Researcher: Which surface does the binder cover on this WWE domain-containing protein from Endogonaceae? Here are the sequences.

Target: MPVRWVYLAGTEWIPFDAAAQMVIEKLWDNGIGGGWTAHFGGQVYINLDTELYALINGQRCSLGRTIY

Starting minibinder: GSGAAVFSRKESPAQVLRQLKRAMMDYVQDIMLAGDDPERIERAMKDFEELIQEFRKRYGTDDPEFARRLRRLREYFERIYRVILRRAERRAR

A model of the two together, with the target as the first chain:
């Protein structure tokens, strides 16, 4: 199953859930600097401006965009 | 190849930064696809650094905000690079 958006947890790239994928891709395609999305029942802030990260449980996780 | 005219001198600094950010994410993908190959990971960093230096020469001296954003993009990429390179080095032992 292809996955487009992932975040770096420690040294591992972890895919976002399907709903978060759609939200992040829409932000990215429209050039929007950030927004909130749900990820496995929690709220996650996505920054796509200068630094590209997801704020997950108070931790900044770098973002990646790819196909598995 | 086709599509090589992404970084035109006529574009605004904001448009250039957006395009650079998108190109950077392609290099992040290259790092992900490199697996545990340190040479491919290092090549992605070198290629991105070269692109950063080119843009710094063309735009950074005339626009301090552009220079600051460029530095932050480089720092962001370098952070990913260091994490993944160190992982690759540990697994290659």
């Amino acid at each position: 199953m292809p996955v487009r958006w992932v975040y770096l947890a420690g040294t591992e790239w972890i895919p976002f859930d399907a709903a978060a994928q759609m939200v992040i891709e829409k932000l990215w395609d429209n050039g929007i600097g950030g927004g909130w999305t749900a990820h496995f029942g929690g709220q996650v802030y996505i920054n796509l401006d200068t630094e590209l990260y997801a704020l997950i449980n108070g931790q900044r996780c770098s973002l990646g965009r790819t196909i598995y | 190849g086709s599509g090589a005219a992404v970084f035109s001198r006529k574009e605004s600094p904001a448009q250039v930064l957006r395009q650079l950010k998108r190109a950077m994410m392609d290099y992040v993908q290259d790092i992900m696809l490199a697996g545990d190959d340190p040479e491919r990971i290092e090549r992605a960093m070198k290629d991105f650094e070269e692109l950063i230096q080119e843009f710094r020469k063309r735009y950074g001296t005339d626009d301090p905000e552009f220079a600051r954003r460029l530095r932050r993009l480089r720092e962001y990429f370098e952070r990913i690079y260091r994490v993944i390179l160190r992982r690759a080095e540990r697994r290659a032992r």

Modeller: It covers a stretch of the target's strands, including Trp13 and Ser62 to Thr66, along with the helical Trp28 and a loop running from Leu48 to Leu52. The binder lays its first and third helices across this surface. All structures and effects on binding discussed here are computed predictions, not measurements.

Researcher: Starting in the binder's third helix, what does isoleucine 84 to methionine do?

Modeller: It is predicted to be harmless, with no real gain. Both side chains rest against the target's Trp13, so one hydrophobic residue seems to stand in for the other. The binder's Arg18 picks up a hydrogen bond to the backbone of target Asp29, but the starting sequence remains the working design.

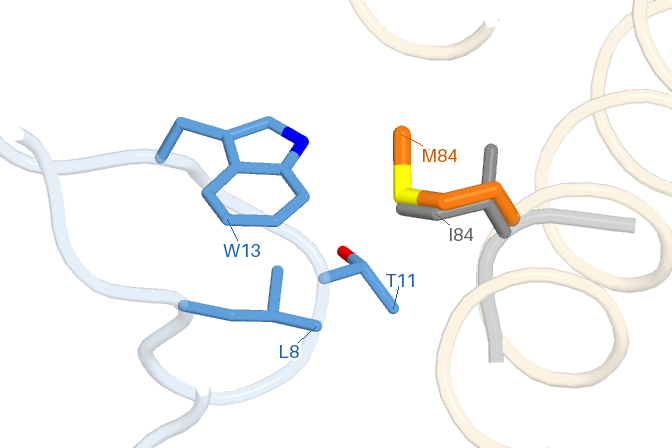
Isoleucine 84 to methionine near Leu8, Thr11 and Trp13, with the old side chain gray, the new one orange and target residues blue. Only one of the repeated predictions is pictured each time, with dashes for its possible hydrogen bonds; the description keeps to bonds found in a majority of the models.

Researcher: And its neighbor, valine 83 to isoleucine?

Modeller: This design is expected to bind about equally well. Isoleucine is slightly larger but meets the same target residues, Leu8 and Thr11. The mutation is not kept.

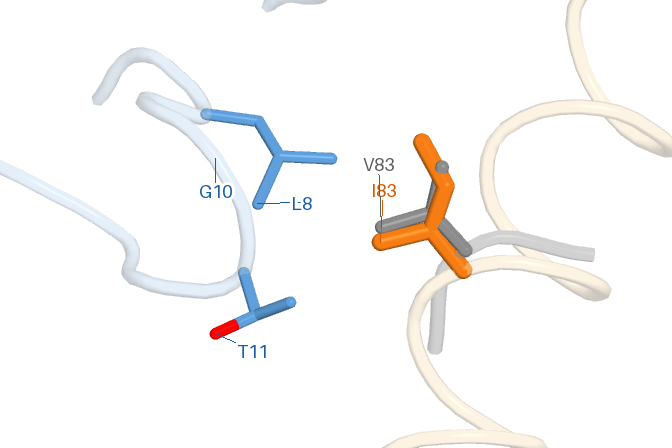
Valine 83 to isoleucine beside target Leu8, Gly10 and Thr11.

Researcher: What about arginine 22 to threonine, leucine 73 to serine and tyrosine 76 to methionine together?

Modeller: The combination is predicted to be very harmful, and no reliable bound arrangement emerges. In the working design, Arg22 lies against target Trp28 and hydrogen-bonds to its backbone. Tyr76 contacts the target's Glu51, Leu52 and Ser62 and bonds to the backbone of Leu52 and Leu63. Threonine lacks arginine's reach and methionine lacks tyrosine's hydroxyl, though the blame cannot be divided among the mutations.

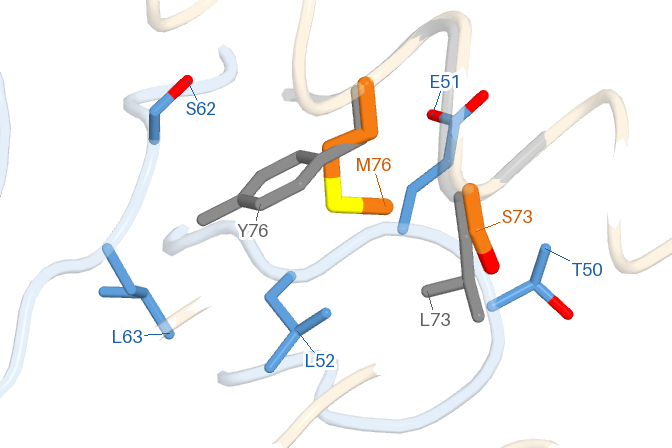
Tyrosine 76 to methionine and leucine 73 to serine, overlaid on the working design near target Thr50, Leu52, Ser62 and Leu63.

Researcher: How does methionine 25 to valine fare with arginine 69 to proline and valine 83 to aspartate?

Modeller: A much weaker binder is expected, with no dependable placement on the target. Met25 normally reaches the target's Trp28, Leu52 and Gly64, and valine is shorter. Proline cannot make Arg69's salt bridge to target Asp49 and may disturb the third helix, while aspartate brings charge to a contact with target Leu8. Any of these could contribute.

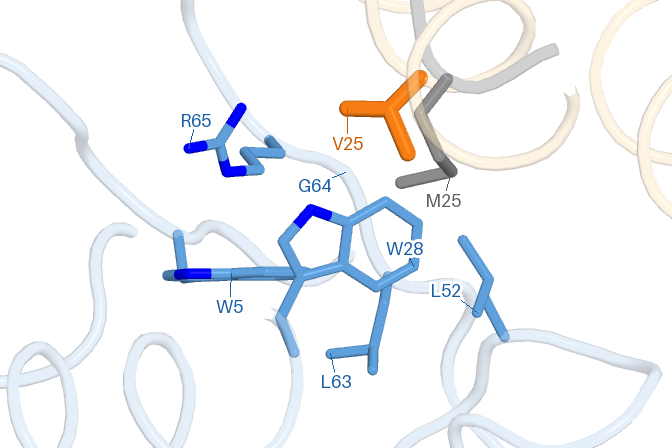
Methionine 25 to valine, with target Trp28, Leu52 and Gly64.

Researcher: Take lysine 21 to arginine, methionine 45 to lysine and isoleucine 84 to methionine.

Modeller: This is expected to be a stronger binder, and it becomes the working design. In the first helix, Lys21 contacted target Asp49 and Leu52 and bonded to the backbone of Leu48 and Asp49. Arg21 keeps the Leu48 bond and Leu52 contact and now lies against Trp28, whose ring may suit its flat, charged end. Position 45, in the second helix, has no consistent target contact, and Met84 only grazes its target neighbors. Arg21 is a plausible contributor, but its effect is not isolated.

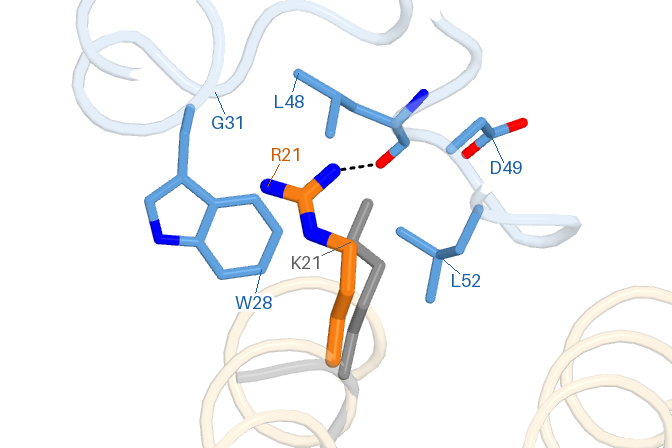
Lysine 21 to arginine among target Trp28, Leu48, Asp49 and Leu52.

Researcher: From there, what happens with methionine 84 to leucine?

Modeller: The mutation is predicted to be very harmful, so Met84 stays. Leucine settles against target Trp13, where methionine only brushed Leu8, Thr11 and Trp13. The contacts do not explain the drop, particularly since isoleucine also touched Trp13 and was tolerated earlier.

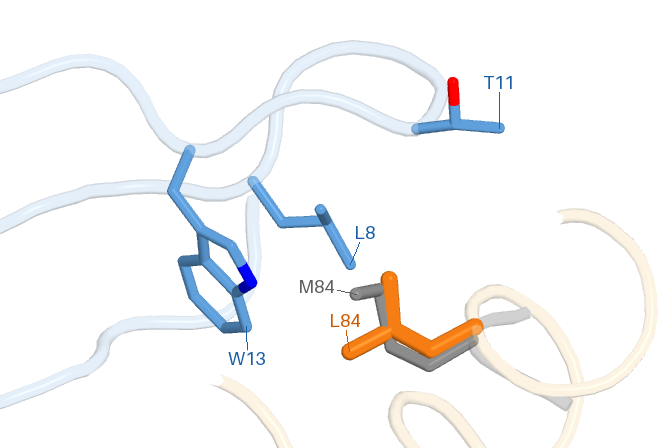
Methionine 84 to leucine near target Leu8, Thr11 and Trp13.

Researcher: Consider arginine 22 to leucine, glutamine 29 to tyrosine and leucine 73 to aspartate.

Modeller: That design is expected to be a far weaker binder, and its position on the target is uncertain. Leucine cannot supply Arg22's hydrogen bond to target Trp28. Gln29, in the first helix, bonds to target Thr66 and the backbone of Ile67, where tyrosine may be too bulky. Aspartate replaces a hydrophobic contact with target Thr50 near an acidic loop. These possibilities cannot be separated.

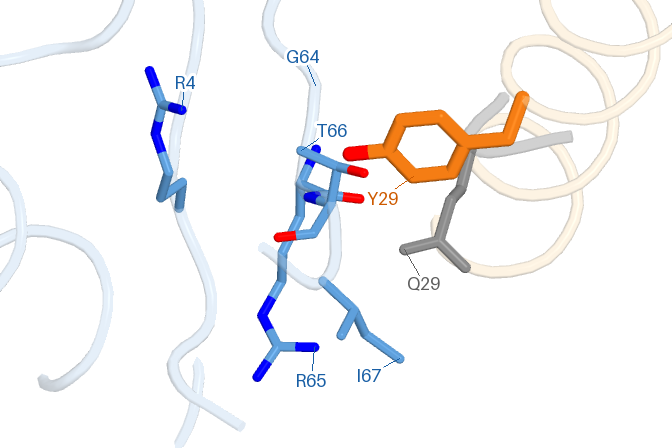
Glutamine 29 to tyrosine, overlaid on the working design near target Arg65, Thr66 and Ile67.

Researcher: What of valine 28 to isoleucine, aspartate 36 to leucine and arginine 56 to alanine?

Modeller: Together they are predicted to be very harmful, leaving no trustworthy complex. The binder's Val28 only skims target Trp13, and neither Asp36 in a loop nor Arg56 in the second helix has a lasting target contact. The interface offers little explanation, although the binder's own fold might be affected.

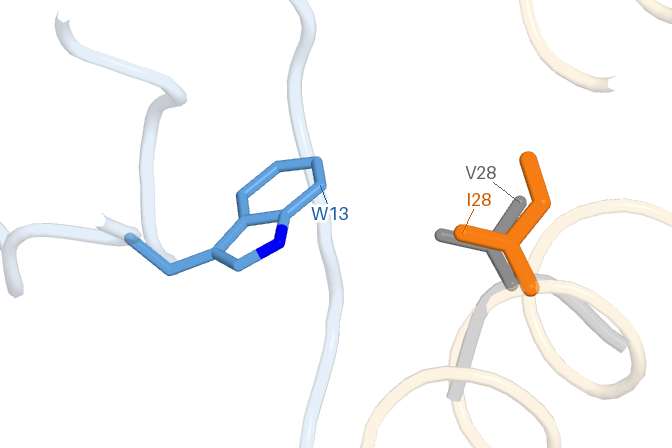
Valine 28 to isoleucine beside target Trp13.

Researcher: And methionine 32 to arginine, tyrosine 76 to tryptophan and methionine 84 to proline?

Modeller: Here the expectation is a much weaker binder, with no convincing bound structure. Met32, in the first helix, covers the target's Val6, Trp13, Gly64 and Thr66, a largely nonpolar patch that probably accommodates charge poorly. Tryptophan is bulkier than Tyr76 and lacks its hydroxyl, and proline may kink the third helix. No single cause can be assigned.

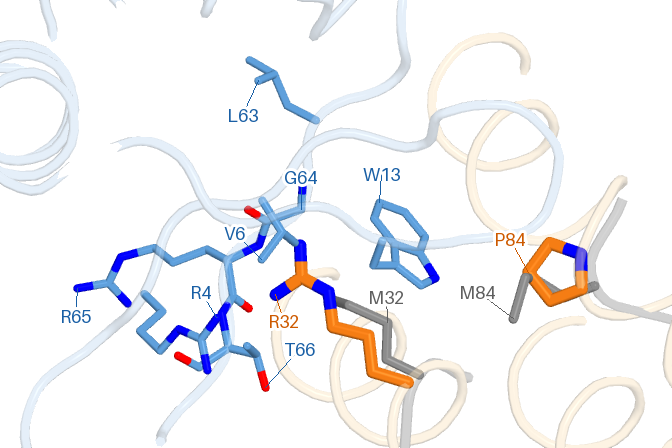
Methionine 32 to arginine and methionine 84 to proline, overlaid on the working design near target Val6, Trp13, Gly64 and Thr66.

Researcher: What does arginine 69 to leucine do alone?

Modeller: It is predicted to be harmful. Leucine still touches target Thr50 but gives up the salt bridge with Asp49, and the binder's Tyr76 loses contact with target Ser62. This suggests that the acidic loop favors a positive partner over hydrophobic contact alone.

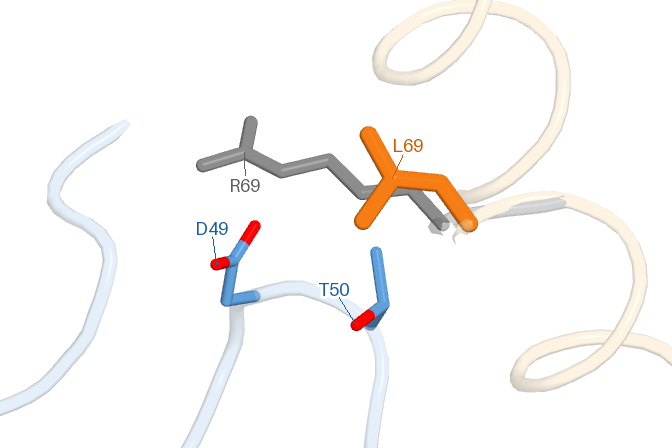
Arginine 69 to leucine beside target Asp49 and Thr50.

Researcher: Suppose we take arginine 69 to lysine, leucine 73 to alanine and arginine 87 to lysine.

Modeller: The result is expected to be a weaker binder. The lysines preserve the salt bridges, from position 69 to target Asp49 and from 87 to target Glu12, but Ala73 scarcely reaches target Thr50. Despite some new packing from the first helix, the binder's Arg22 loses its bond to target Trp28, and Arg91 its salt bridge to target Glu12. Conserving charge seems insufficient in this combination.

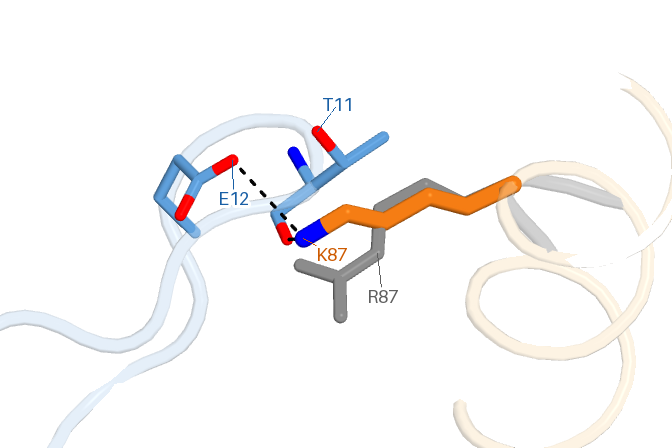
Arginine 87 to lysine beside target Thr11 and Glu12.

Researcher: How about arginine 87 to asparagine by itself?

Modeller: That mutation is predicted to be harmful. Asparagine retains the hydrogen bond to the backbone of target Thr11, but loses the packing against it and the salt bridge with Glu12. Farther away, binder contacts with target Val6 and Ile67 also lapse. Length and positive charge both appear useful at 87.

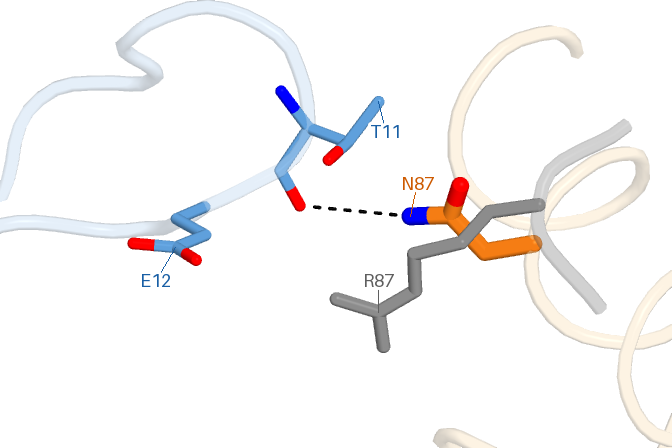
Arginine 87 to asparagine, with target Thr11 and Glu12.

Researcher: What does methionine 32 to isoleucine do?

Modeller: It is predicted to be helpful and is carried into the working design. Isoleucine keeps the contacts with target Trp13, Gly64 and Thr66 while letting go of Val6. No added contact accounts for the gain, but a compact, less flexible side chain may fit better over glycine, which leaves the target's backbone exposed.

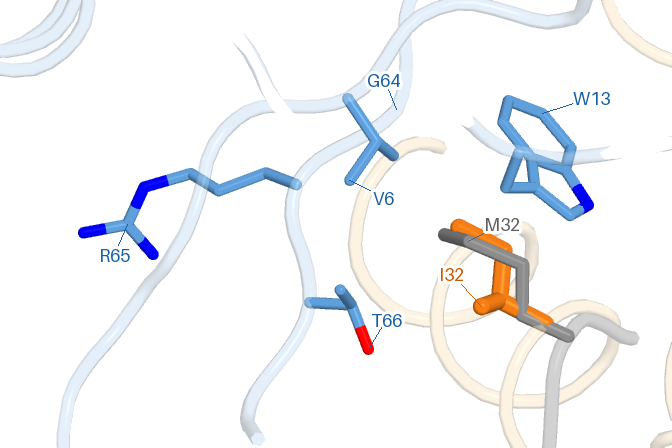
Methionine 32 to isoleucine near target Val6, Trp13, Gly64 and Thr66.

Researcher: And arginine 21 to leucine?

Modeller: A weaker binder is expected. Leucine contacts target Trp28, Asp49 and Leu52, but cannot make the hydrogen bond to the Leu48 backbone that both lysine and arginine provided. Some packing against target Arg65 and Thr50 also goes. The site probably prefers a long side chain ending in a hydrogen-bond donor, and Arg21 stays.

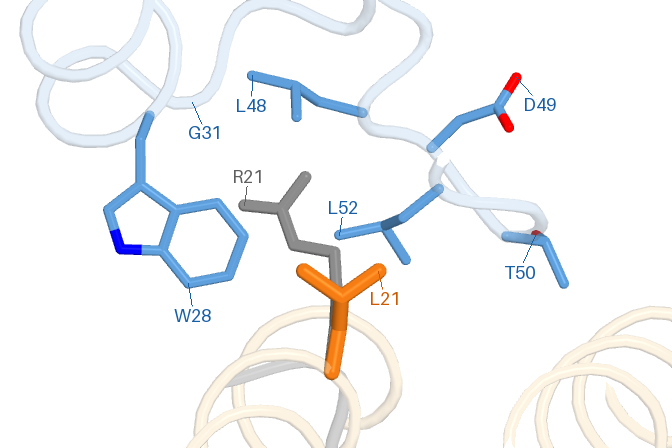
Arginine 21 to leucine among target Trp28, Leu48, Asp49 and Leu52.

Researcher: What about arginine 90 to valine, near the end of the third helix?

Modeller: It is predicted to be harmless. Arginine only brushes target Thr11 and valine makes no persistent contact, so there seems little to lose. With no gain either, the working design is unchanged.

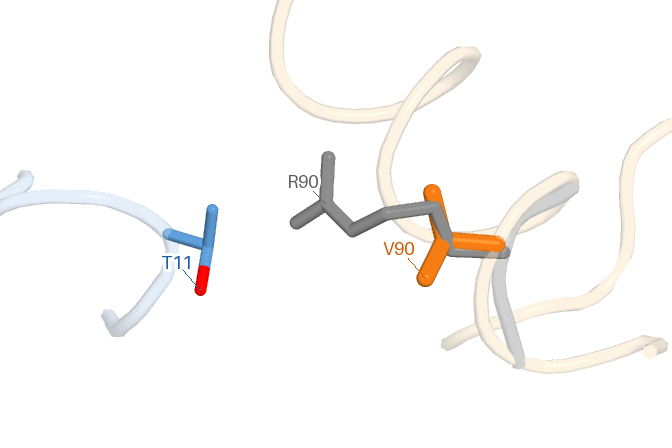
Arginine 90 to valine near target Thr11.

Researcher: How does valine 83 to isoleucine behave in the present working design?

Modeller: Again it is predicted to be harmless, without being helpful. Either residue sits against target Leu8 and Thr11, although the binder's Arg22 loses its hydrogen bond to target Trp28. Val83 is retained.

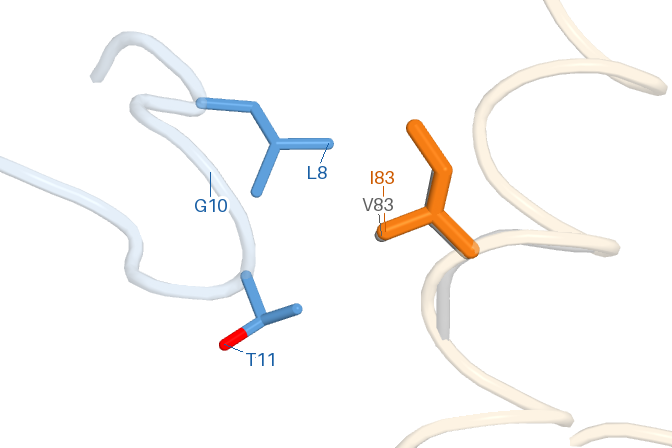
Valine 83 to isoleucine, with target Leu8, Gly10 and Thr11.

Researcher: And leucine 73 to glutamate, valine 83 to glutamine and arginine 87 to leucine?

Modeller: This is expected to be a much weaker binder. Gln83 and Leu87 no longer hold the target's Leu8, Thr11 and Glu12, while Glu73 only grazes Asp49 and Thr50, where like charges may repel. The salt bridges from the binder's Arg69 and Arg91 vanish too. The third helix appears to loosen at both ends, though no mutation can be singled out.

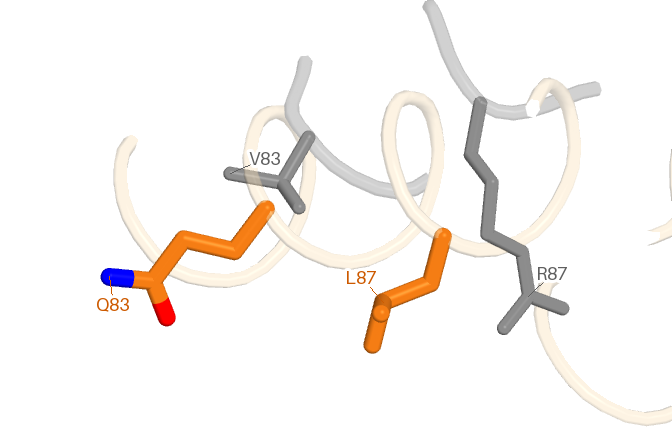
The mutations arginine 87 to leucine and valine 83 to glutamine, with the old binder overlaid on the new.

Researcher: What happens with arginine 21 to glutamate?

Modeller: It is predicted to be very harmful, and the binder has no well-defined position. Glutamate cannot donate arginine's hydrogen bond to the backbone of target Leu48, and it brings negative charge near Asp49. That repulsion may explain why it fares worse than leucine.

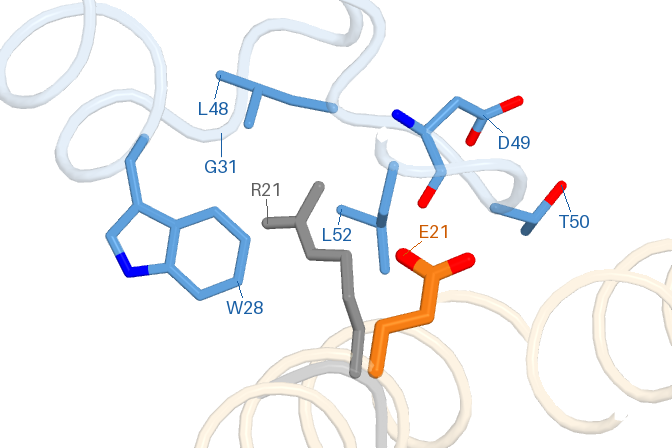
Arginine 21 to glutamate, overlaid on the working design near target Trp28, Leu48, Asp49 and Leu52.

Researcher: Which design is best overall?

Modeller: The working design, which is expected to be a much stronger binder than the start and has a confidently predicted interface. It carries lysine 21 to arginine, methionine 32 to isoleucine, methionine 45 to lysine and isoleucine 84 to methionine.

Its sequence is: GSGAAVFSRKESPAQVLRQLRRAMMDYVQDIILAGDDPERIERAKKDFEELIQEFRKRYGTDDPEFARRLRRLREYFERIYRVMLRRAERRAR

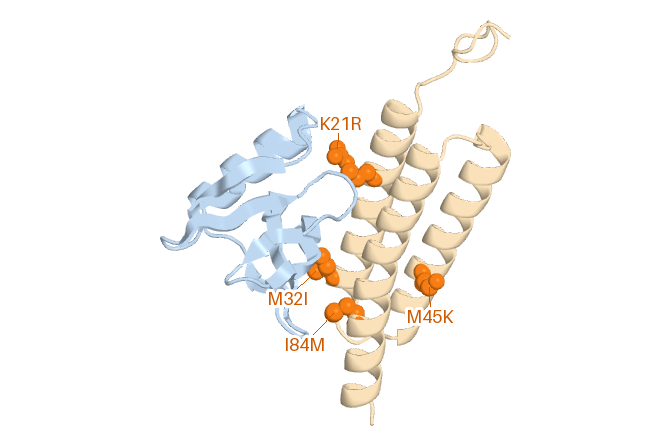
The final complex, with the target pale blue, the binder pale orange and side chains that differ from the start as orange spheres.

Researcher: So what does this target want from a binder?

Modeller: The predictions favor a hydrophobic center flanked by long, positive side chains. In the center, the binder's Ile32, Ile80 and Met84 gather around target Trp13, with isoleucine preferred to methionine at 32, and position 83 accepts valine or isoleucine. On the flanks, Arg21 reaches the target's Trp28 and Leu48 backbone, Arg69 pairs with target Asp49, and Arg87 with target Glu12. The binder's Arg22, Met25, Gln29, Leu73 and Tyr76 also carry contacts, but were changed only in combinations, so their individual importance is less certain. Position 90 appears tolerant.

The predictions argue against leucine at 21, 69 or 84, asparagine at 87, and especially negative charge at 21. More tentatively, they discourage prolines in the third helix and charged residues at the hydrophobic contacts.